# Nanobody variants against a Pseudomonadota carrier domain-containing protein

Target, a carrier domain-containing protein from Pseudomonadota: MMSKKEVMLETVLDVINNIKKTGFTRDSVEQDFYLGGDLGVDSKEMLEIWYELEQRLNIRVQDAEKRDLYTLDDVINLLESKLVPVAATL

Starting nanobody, numbered sequentially along its chain: EVQLVESGGGLVQPGGSLTLSCAASGFTVSDAVMAWYRQAPGKKRELVAGILKDGSALYMDSVKGRFTISRDNAKNSVYLQMNSLRAEDTAVYYCAARVRLGGVEVYWGQGTLVTVSS

Computed backbone of the complex, before any changes:
């Protein structure tokens, strides 16, 4: 039985692996890994990764929300934030 | 038109069990991210459990091992099996769907009350 964070991490790694043809696993990465420096994600790949995450999770991530995300954990925290109900903030 | 119709709420003693059901129409549940939320009196609505399009299930920590979300694609329905119920589980439970219909939309059911009391 997986936590919310674990499910988001698995989803992100699967997307990265499909786009980059890599084999990252939860055991092979750390939450503070840099997307560029540690995982080798370039800016074009990052756009493809966001598109795929938005499709898989049926979420919308604004361009402004994407610009200051540097680590794997930054992406995961954003995805978790999209699960908070919007109606509860009215 | 999208509808989510919840059922199965009621009064139950601590340690008891309930099954909540959510019948969906207007979309296919396997094309949506389905979830159960709950709202206790005086508290914010919180995510209880979710099921992704690929069938992966996620849970809030306080319900892990006690609650199970499931999906029946043939009945276009989602369920929440609640076991080992506690007083703090008392809340109105809402089915929610995040659906892509042109753009991303979020739909809510009317809620079903679960009361856990001796």
């Amino acid at each position: 039985m997986m936590s919310k964070k674990e499910v988001m991490l698995e989803t992100v790694l699967d997307v990265i692996n499909n786009i980059k043809k890599t084999g990252f696993t939860r055991d092979s990465v750390e939450q503070d890994f840099y997307l560029g420096g540690d995982l080798g994600v370039d800016s074009k790949e990052m756009l493809e990764i966001w598109y795929e995450l938005e499709q898989r999770l049926n979420i919308r991530v604004q361009d402004a929300e994407k610009r200051d995300l540097y680590t794997l954990d930054d992406v995961i925290n954003l995805l978790e934030s999209k699960l908070v109900p919007v109606a509860a903030t009215l | 038109e999208v509808q989510l119709v919840e059922s199965g709420g009621g009064l139950v003693q601590p340690g008891g069990s309930l099954t909540l059901s959510c019948a969906a129409s207007g979309f296919t549940v396997s094309d949506a991210v389905m979830a159960w939320y709950r709202q206790a009196p005086g508290k914010k609505r919180e995510l209880v459990a979710g099921i992704l399009k690929d069938g992966s299930a996620l849970y809030m920590d306080s319900v892990k091992g006690r609650f199970t979300i499931s999906r029946d694609n043939a009945k276009n329905s989602v369920y929440l099996q609640m076991n080992s119920l506690r007083a703090e589980d008392t809340a109105v439970y809402y089915c929610a769907a995040r659906v892509r219909l042109g753009g991303v939309e979020v739909y809510w059911g009317q809620g079903t009350l679960v009361t856990v009391s001796s």

All structures and binding effects described here were computed predictions rather than measurements.

## CDR3 and the target loops

Against the starting parent sequence, R98Q likely lost heavily on binding. In CDR3, R98 had packed against target N58 and I59 and hydrogen-bonded to the backbone of target K82, while its own backbone bonded to N58. The variant yielded no reliable pose, so what the shorter, neutral glutamine did there remained unclear.

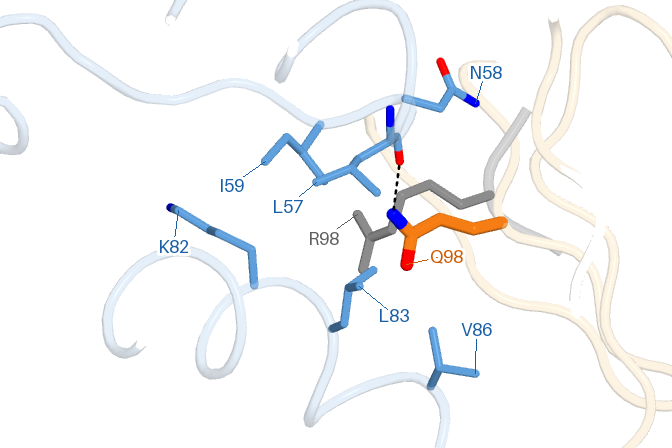
R98Q near target N58, I59 and K82, with the old side chain gray, the new one orange and target residues blue. Throughout, dashed lines are the polar contacts of just the one model drawn; some don't hold up in repeat predictions, and the text doesn't count them.

With Y59L/R98Y in place, the binder was predicted to bind far more loosely. The substitutions replaced a CDR2 tyrosine resting on target M1 and the arginine reaching target K82. The complex could not be modelled with confidence, and neither substitution could be blamed alone.

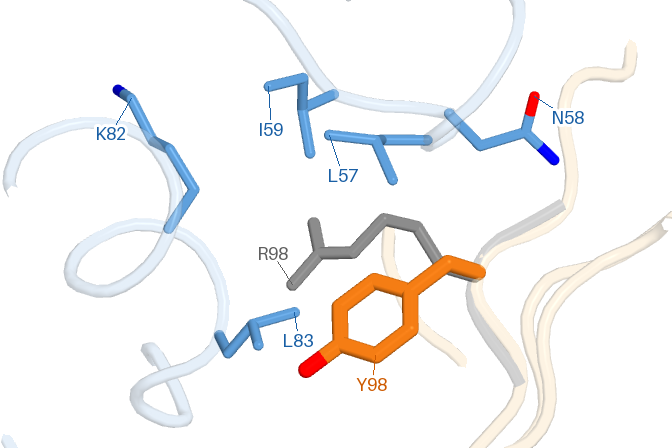
R98Y laid onto the parent pose, near target N58, I59 and K82.

## CDR2 and the target's N-terminal helix

The binder was altered by S56T, and its predicted grip tightened. S56 had made no steady contact, whereas threonine packed against target V7, plausibly through its extra methyl group. Binder Y59 also gained a backbone-to-backbone hydrogen bond with target M2. S56T entered the parent sequence.

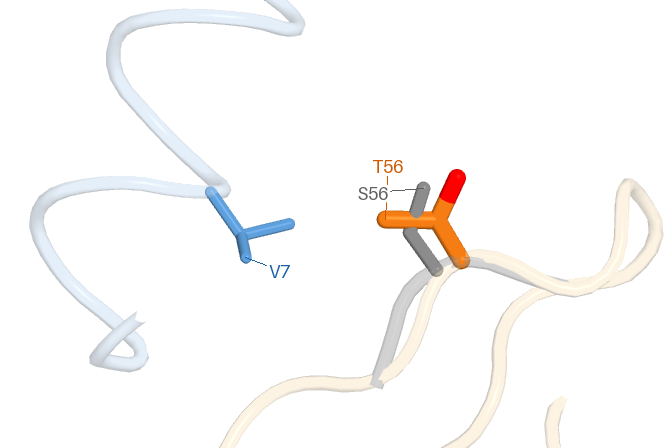
S56T beside target V7.

Against that parent sequence, L58F/E105R likely won on binding by a wide margin. F58 lay against target K4 and V7 as leucine had, and binder L52 gained contact with V7. Position 105 in CDR3 had no steady partner before or after. The broader aromatic ring may have covered the helix better, but its effect was not separated from the charge reversal. Both substitutions were carried forward.

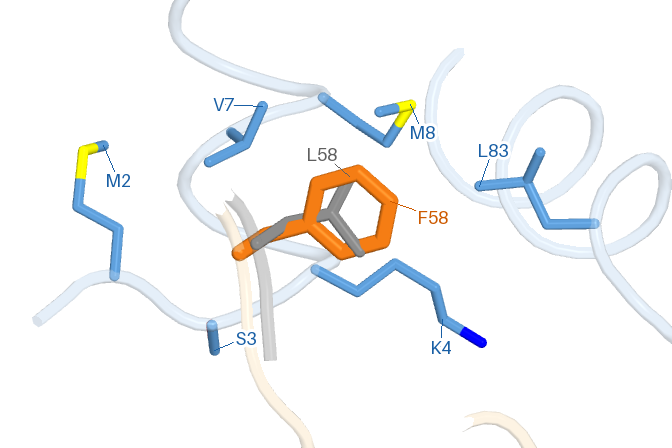
L58F among target S3, K4, V7 and L83.

## CDR3 between target N58 and V84

Once R98Q was introduced into this parent sequence, the binder was predicted to bind more tightly. Glutamine gave up arginine's contacts with target I59 and K82 but kept those with N58. It added hydrogen bonds to the backbones of target L57, N58 and V84, and packed against L83 and V84. Binder V33 gained contact with target L83 and V84, and binder A35 with V84. Meanwhile, binder Y37 lost its bond to target L83, and both it and binder W108 left target P85.

An amide can donate and accept hydrogen bonds, which probably suited the exposed backbone. The same substitution had fared badly in the starting sequence, so its value appeared to depend on the intervening changes. This time it was kept.

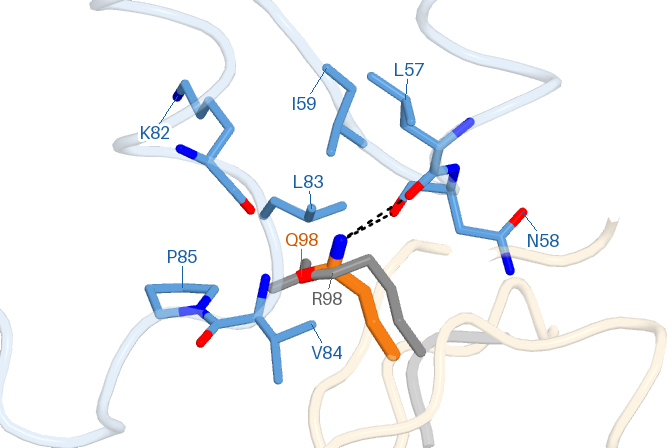
R98Q among target L57, N58, L83 and V84.

The binder was altered by Q98L/V104N, and its modelled grip loosened greatly. L98 retained only the bond from its own backbone to target N58. V104 had packed against target N58 and I59, which the polar asparagine merely grazed. Binder V33 and A35 lost target V84, while binder Y37 and W108 returned to target P85, undoing the previous rearrangement.

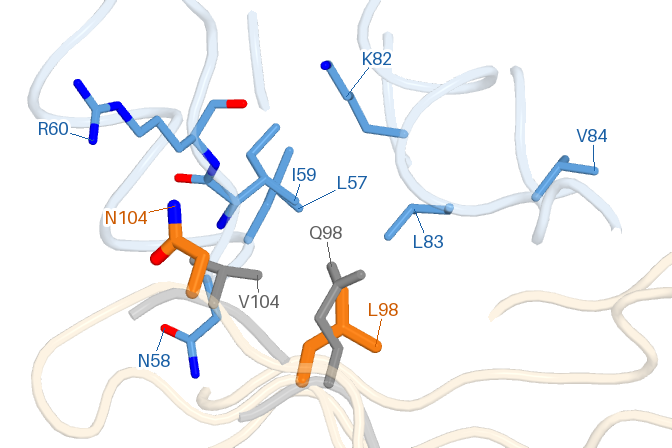
Q98L/V104N near target N58, I59, R60 and V84.

## The hydrophobic patch and its borders

Against the parent sequence, L52E likely lost badly on binding. L52 in CDR2 had sat among target V7, M8, L57 and L83. No dependable pose emerged, probably reflecting the cost of burying a carboxylate among nonpolar side chains.

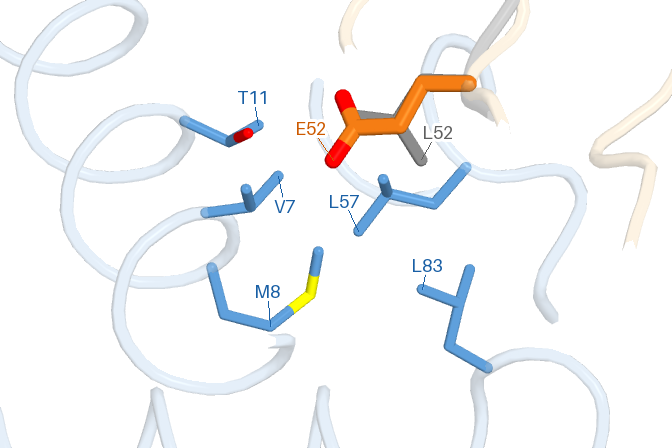
L52E laid onto the parent pose, among target V7, M8, L57 and L83.

With Q98I in place, the binder was expected to bind far more loosely. Isoleucine had no side-chain group to replace glutamine's hydrogen bonds to the backbones of target L57, N58 and V84. That may explain why the variant could not be placed reliably.

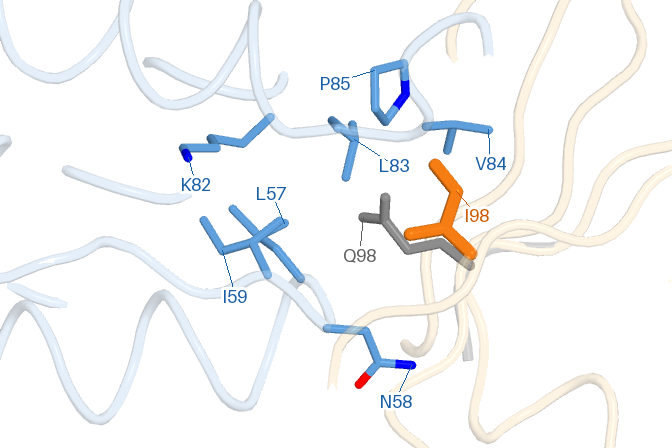
Q98I laid onto the parent pose, near target L57, N58 and V84.

The L52S substitution sharply loosened the predicted grip, and the pose was uncertain. Serine was uncharged, but presumably too small and polar to span target V7, M8, L57 and L83 as leucine had. Together with L52E, this suggested a need for nonpolar bulk.

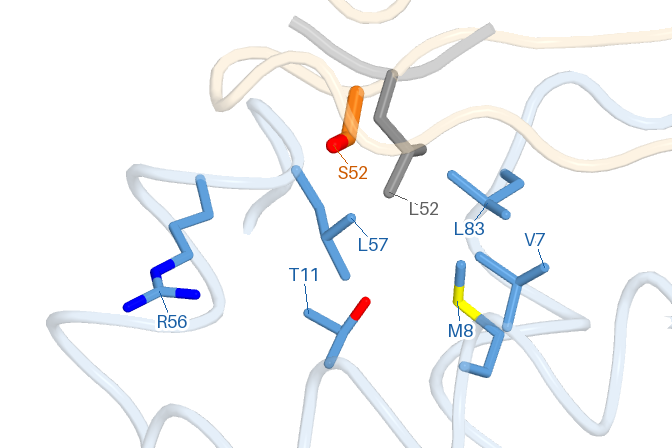
L52S among target V7, M8, L57 and L83.

Against the parent sequence, Q98I/V106M likely lost heavily on binding. Besides removing the amide, it put a longer side chain where binder V106 had packed against target V84 and P85. No trustworthy pose resulted, but Q98I alone had done the same, so little was learned about methionine.

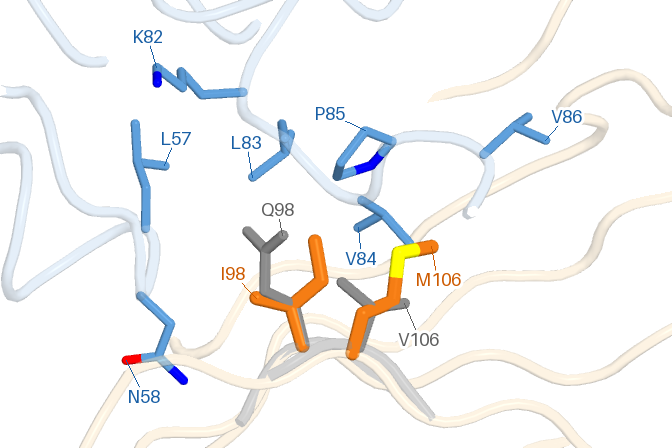
Q98I/V106M laid onto the parent pose, near target N58, V84 and P85.

Once T56Y was introduced, the binder was predicted to bind much more weakly. Threonine had fitted against target V7, whereas the tyrosine variant had no well-defined placement. The large ring may have needed more room than the helix surface allowed.

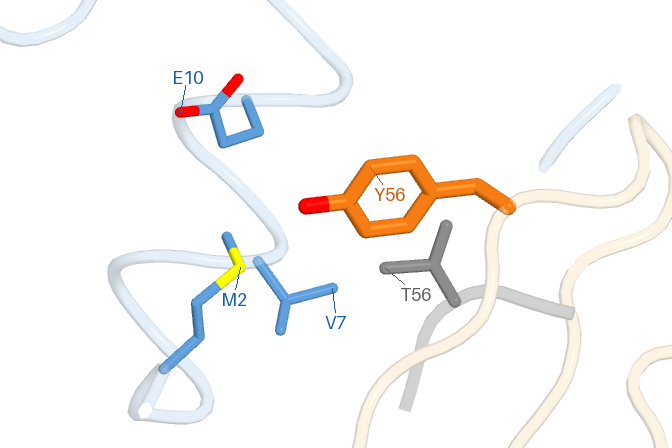
T56Y near target M2, V7 and E10.

## Contacts around target N58 and the N-terminus

The binder was altered by D31I/R100H, and its computed grip loosened. Position 31 in CDR1 kept its backbone hydrogen bond to target N58. R100 in CDR3 had bonded to the backbones of target E54 and I59, but the shorter histidine only rested against N58. Binder L52 also lost target M8 and L83, and binder Q98 stopped packing against N58. Lost reach at position 100 was a plausible cause, though it was not isolated.

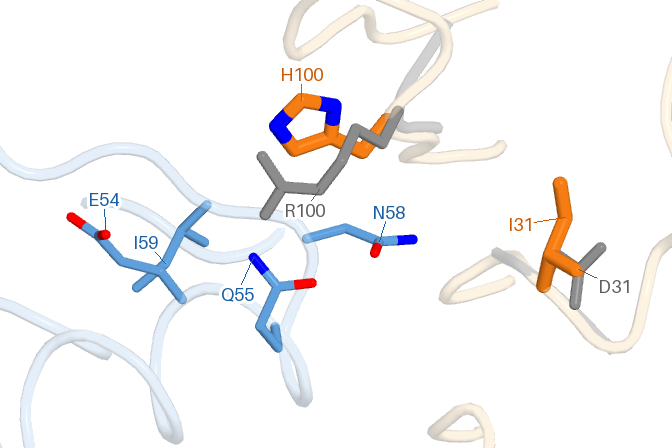
D31I/R100H near target E54, Q55, N58 and I59.

Against the parent sequence, F58V/Y59W likely fell far behind on binding. Binder F58 had covered target S3, K4, V7 and L83, while binder Y59 had touched M1 and paired with the M2 backbone. The variant gave no credible pose. Shrinking one side chain, enlarging its neighbor, or both could have spoiled the fit.

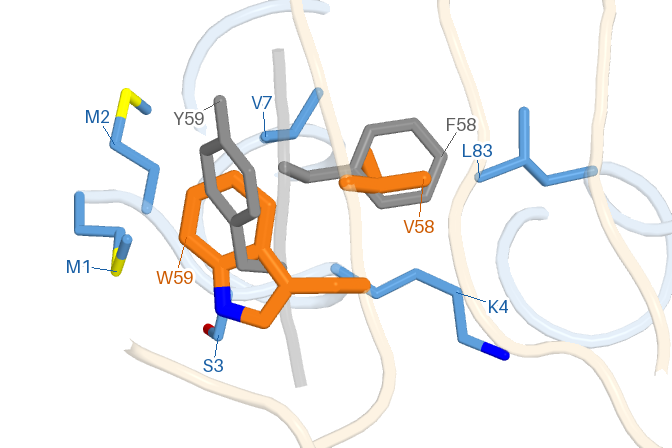
F58V/Y59W near target M1, M2, K4, V7 and L83.

With A32K in CDR1, the binder was predicted to bind more loosely. Lysine, like alanine, only brushed target N58. Elsewhere, binder D31 lost its bond to N58, binder V33 left target V84, and binder Y37 traded target V86 for P85 and A88. The long side chain seemed to disturb its neighbors without finding a partner of its own.

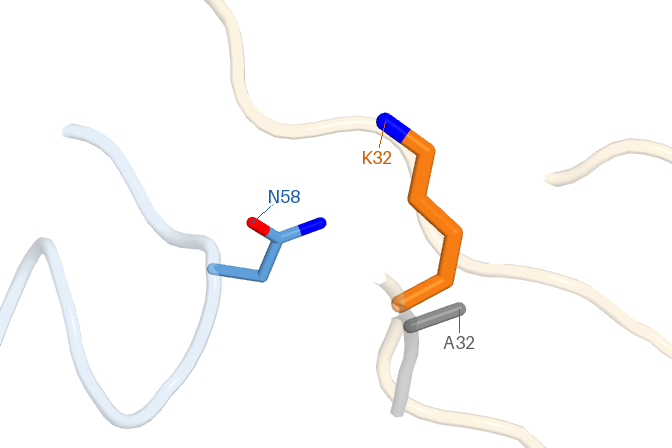
A32K beside target N58.

## CDR3 and the target backbone

The binder was altered by Q98L/R100S, and its expected grip weakened greatly. The substitutions removed side chains that had bonded to the target backbone, Q98 at L57, N58 and V84, and R100 at E54 and I59. No reliable complex was obtained, and serine's share of the loss was unknown.

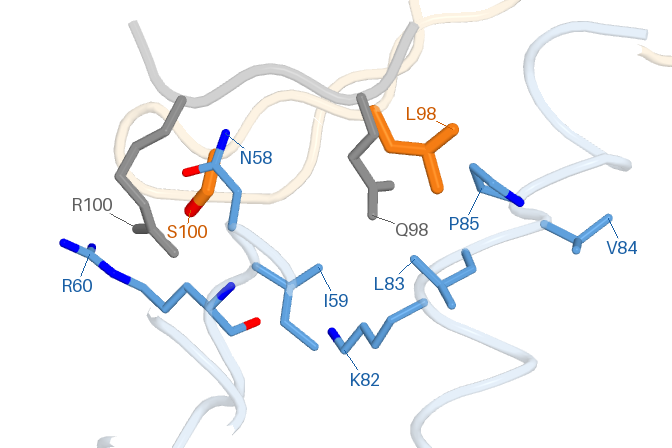
Q98L/R100S near target N58, I59 and V84.

Against the parent sequence, Q98H likely lost on binding by a large margin. Histidine kept only the bond from its backbone to target N58. Binder V33 and A35 lost target V84, and binder Y37 returned to target L83 and P85. Polarity alone appeared insufficient, perhaps because the rigid ring could not match the amide's geometry.

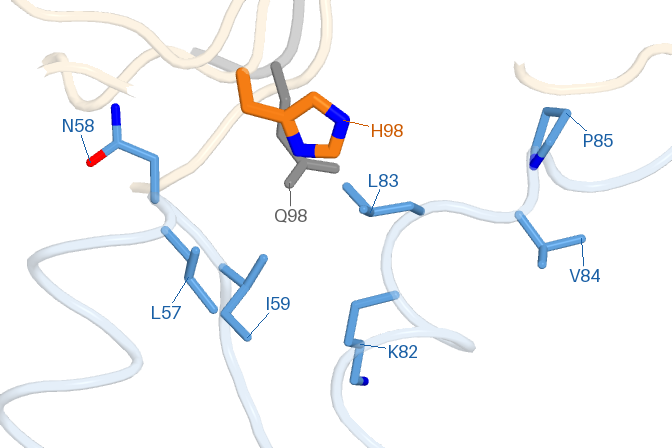
Q98H among target L57, N58, L83 and V84.

## From the CDR2 edge to CDR3

Once Y59I was introduced, the binder was predicted to bind more loosely. Isoleucine preserved both the packing against target M1 and the backbone bond with M2, so its own contacts did not explain the loss. The effect may have been indirect: binder F58 left target S3 and L83, and binder K64 left S3. New contacts from binder Y37 and L47 to target P85 and V84, respectively, apparently did not compensate.

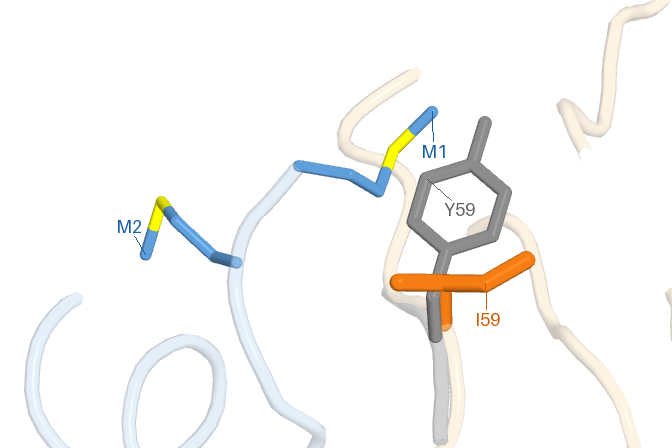
Y59I beside target M1 and M2.

The reversion T56S left the predicted grip about as it was. Serine only skimmed target V7, where threonine had packed. The methyl group seemed to matter less than before, possibly because binder L52 and F58 now also covered V7. The parent sequence kept T56.

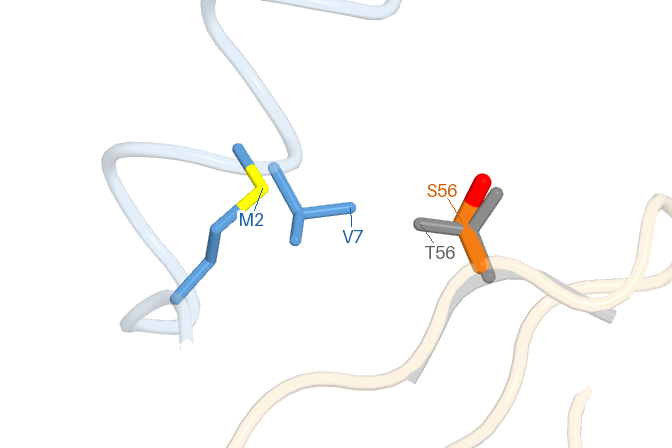
T56S near target M2 and V7.

Against the parent sequence, Q98L likely lost heavily on binding, with no dependable pose. Leucine was close to glutamine in size but lacked the amide that had linked target L57, N58 and V84. This substitution alone could therefore have accounted for the losses of both double variants containing it.

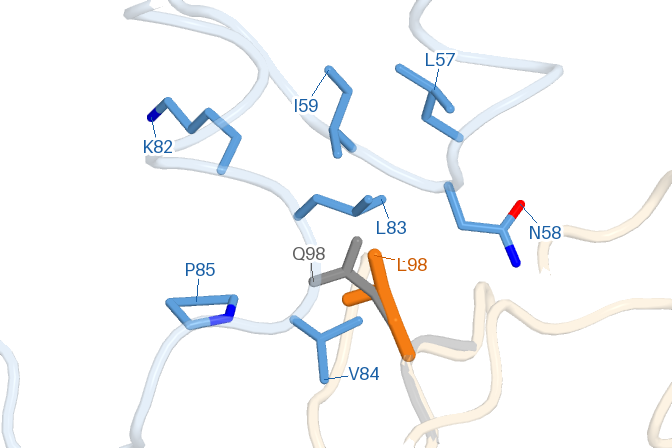
Q98L laid onto the parent pose, near target L57, N58 and V84.

## The whole interface

The best design carried S56T/L58F/R98Q/E105R and was predicted to bind far better than the start, with a confidently modelled interface.

Final sequence: EVQLVESGGGLVQPGGSLTLSCAASGFTVSDAVMAWYRQAPGKKRELVAGILKDGTAFYMDSVKGRFTISRDNAKNSVYLQMNSLRAEDTAVYYCAAQVRLGGVRVYWGQGTLVTVSS

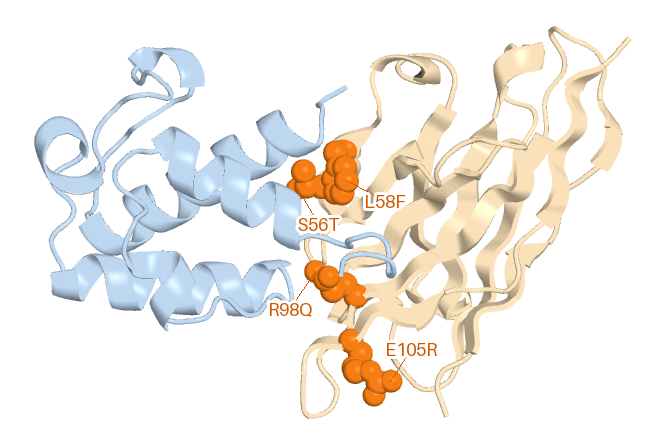
The final complex, with the target pale blue, the binder pale orange and the side chains of S56T/L58F/R98Q/E105R as orange spheres.

The predictions favored nonpolar cover over target V7, M8, L57 and L83, supplied by leucine at binder position 52 and phenylalanine at 58, although the latter's benefit was never separated from E105R. Beside these, they favored a small threonine or serine at 56 and tyrosine over isoleucine at 59.

They also favored hydrogen bonds from CDR3 to the target backbone. Glutamine at binder position 98 served best once the other substitutions were present, accompanied by binder V33 and A35 packing against target V84. Binder R100 and V104 appeared worth keeping, though they were changed only in double variants. The changes to avoid were a charged or small polar residue at 52, a large ring at 56, lysine at 32, and leucine, isoleucine or histidine at 98.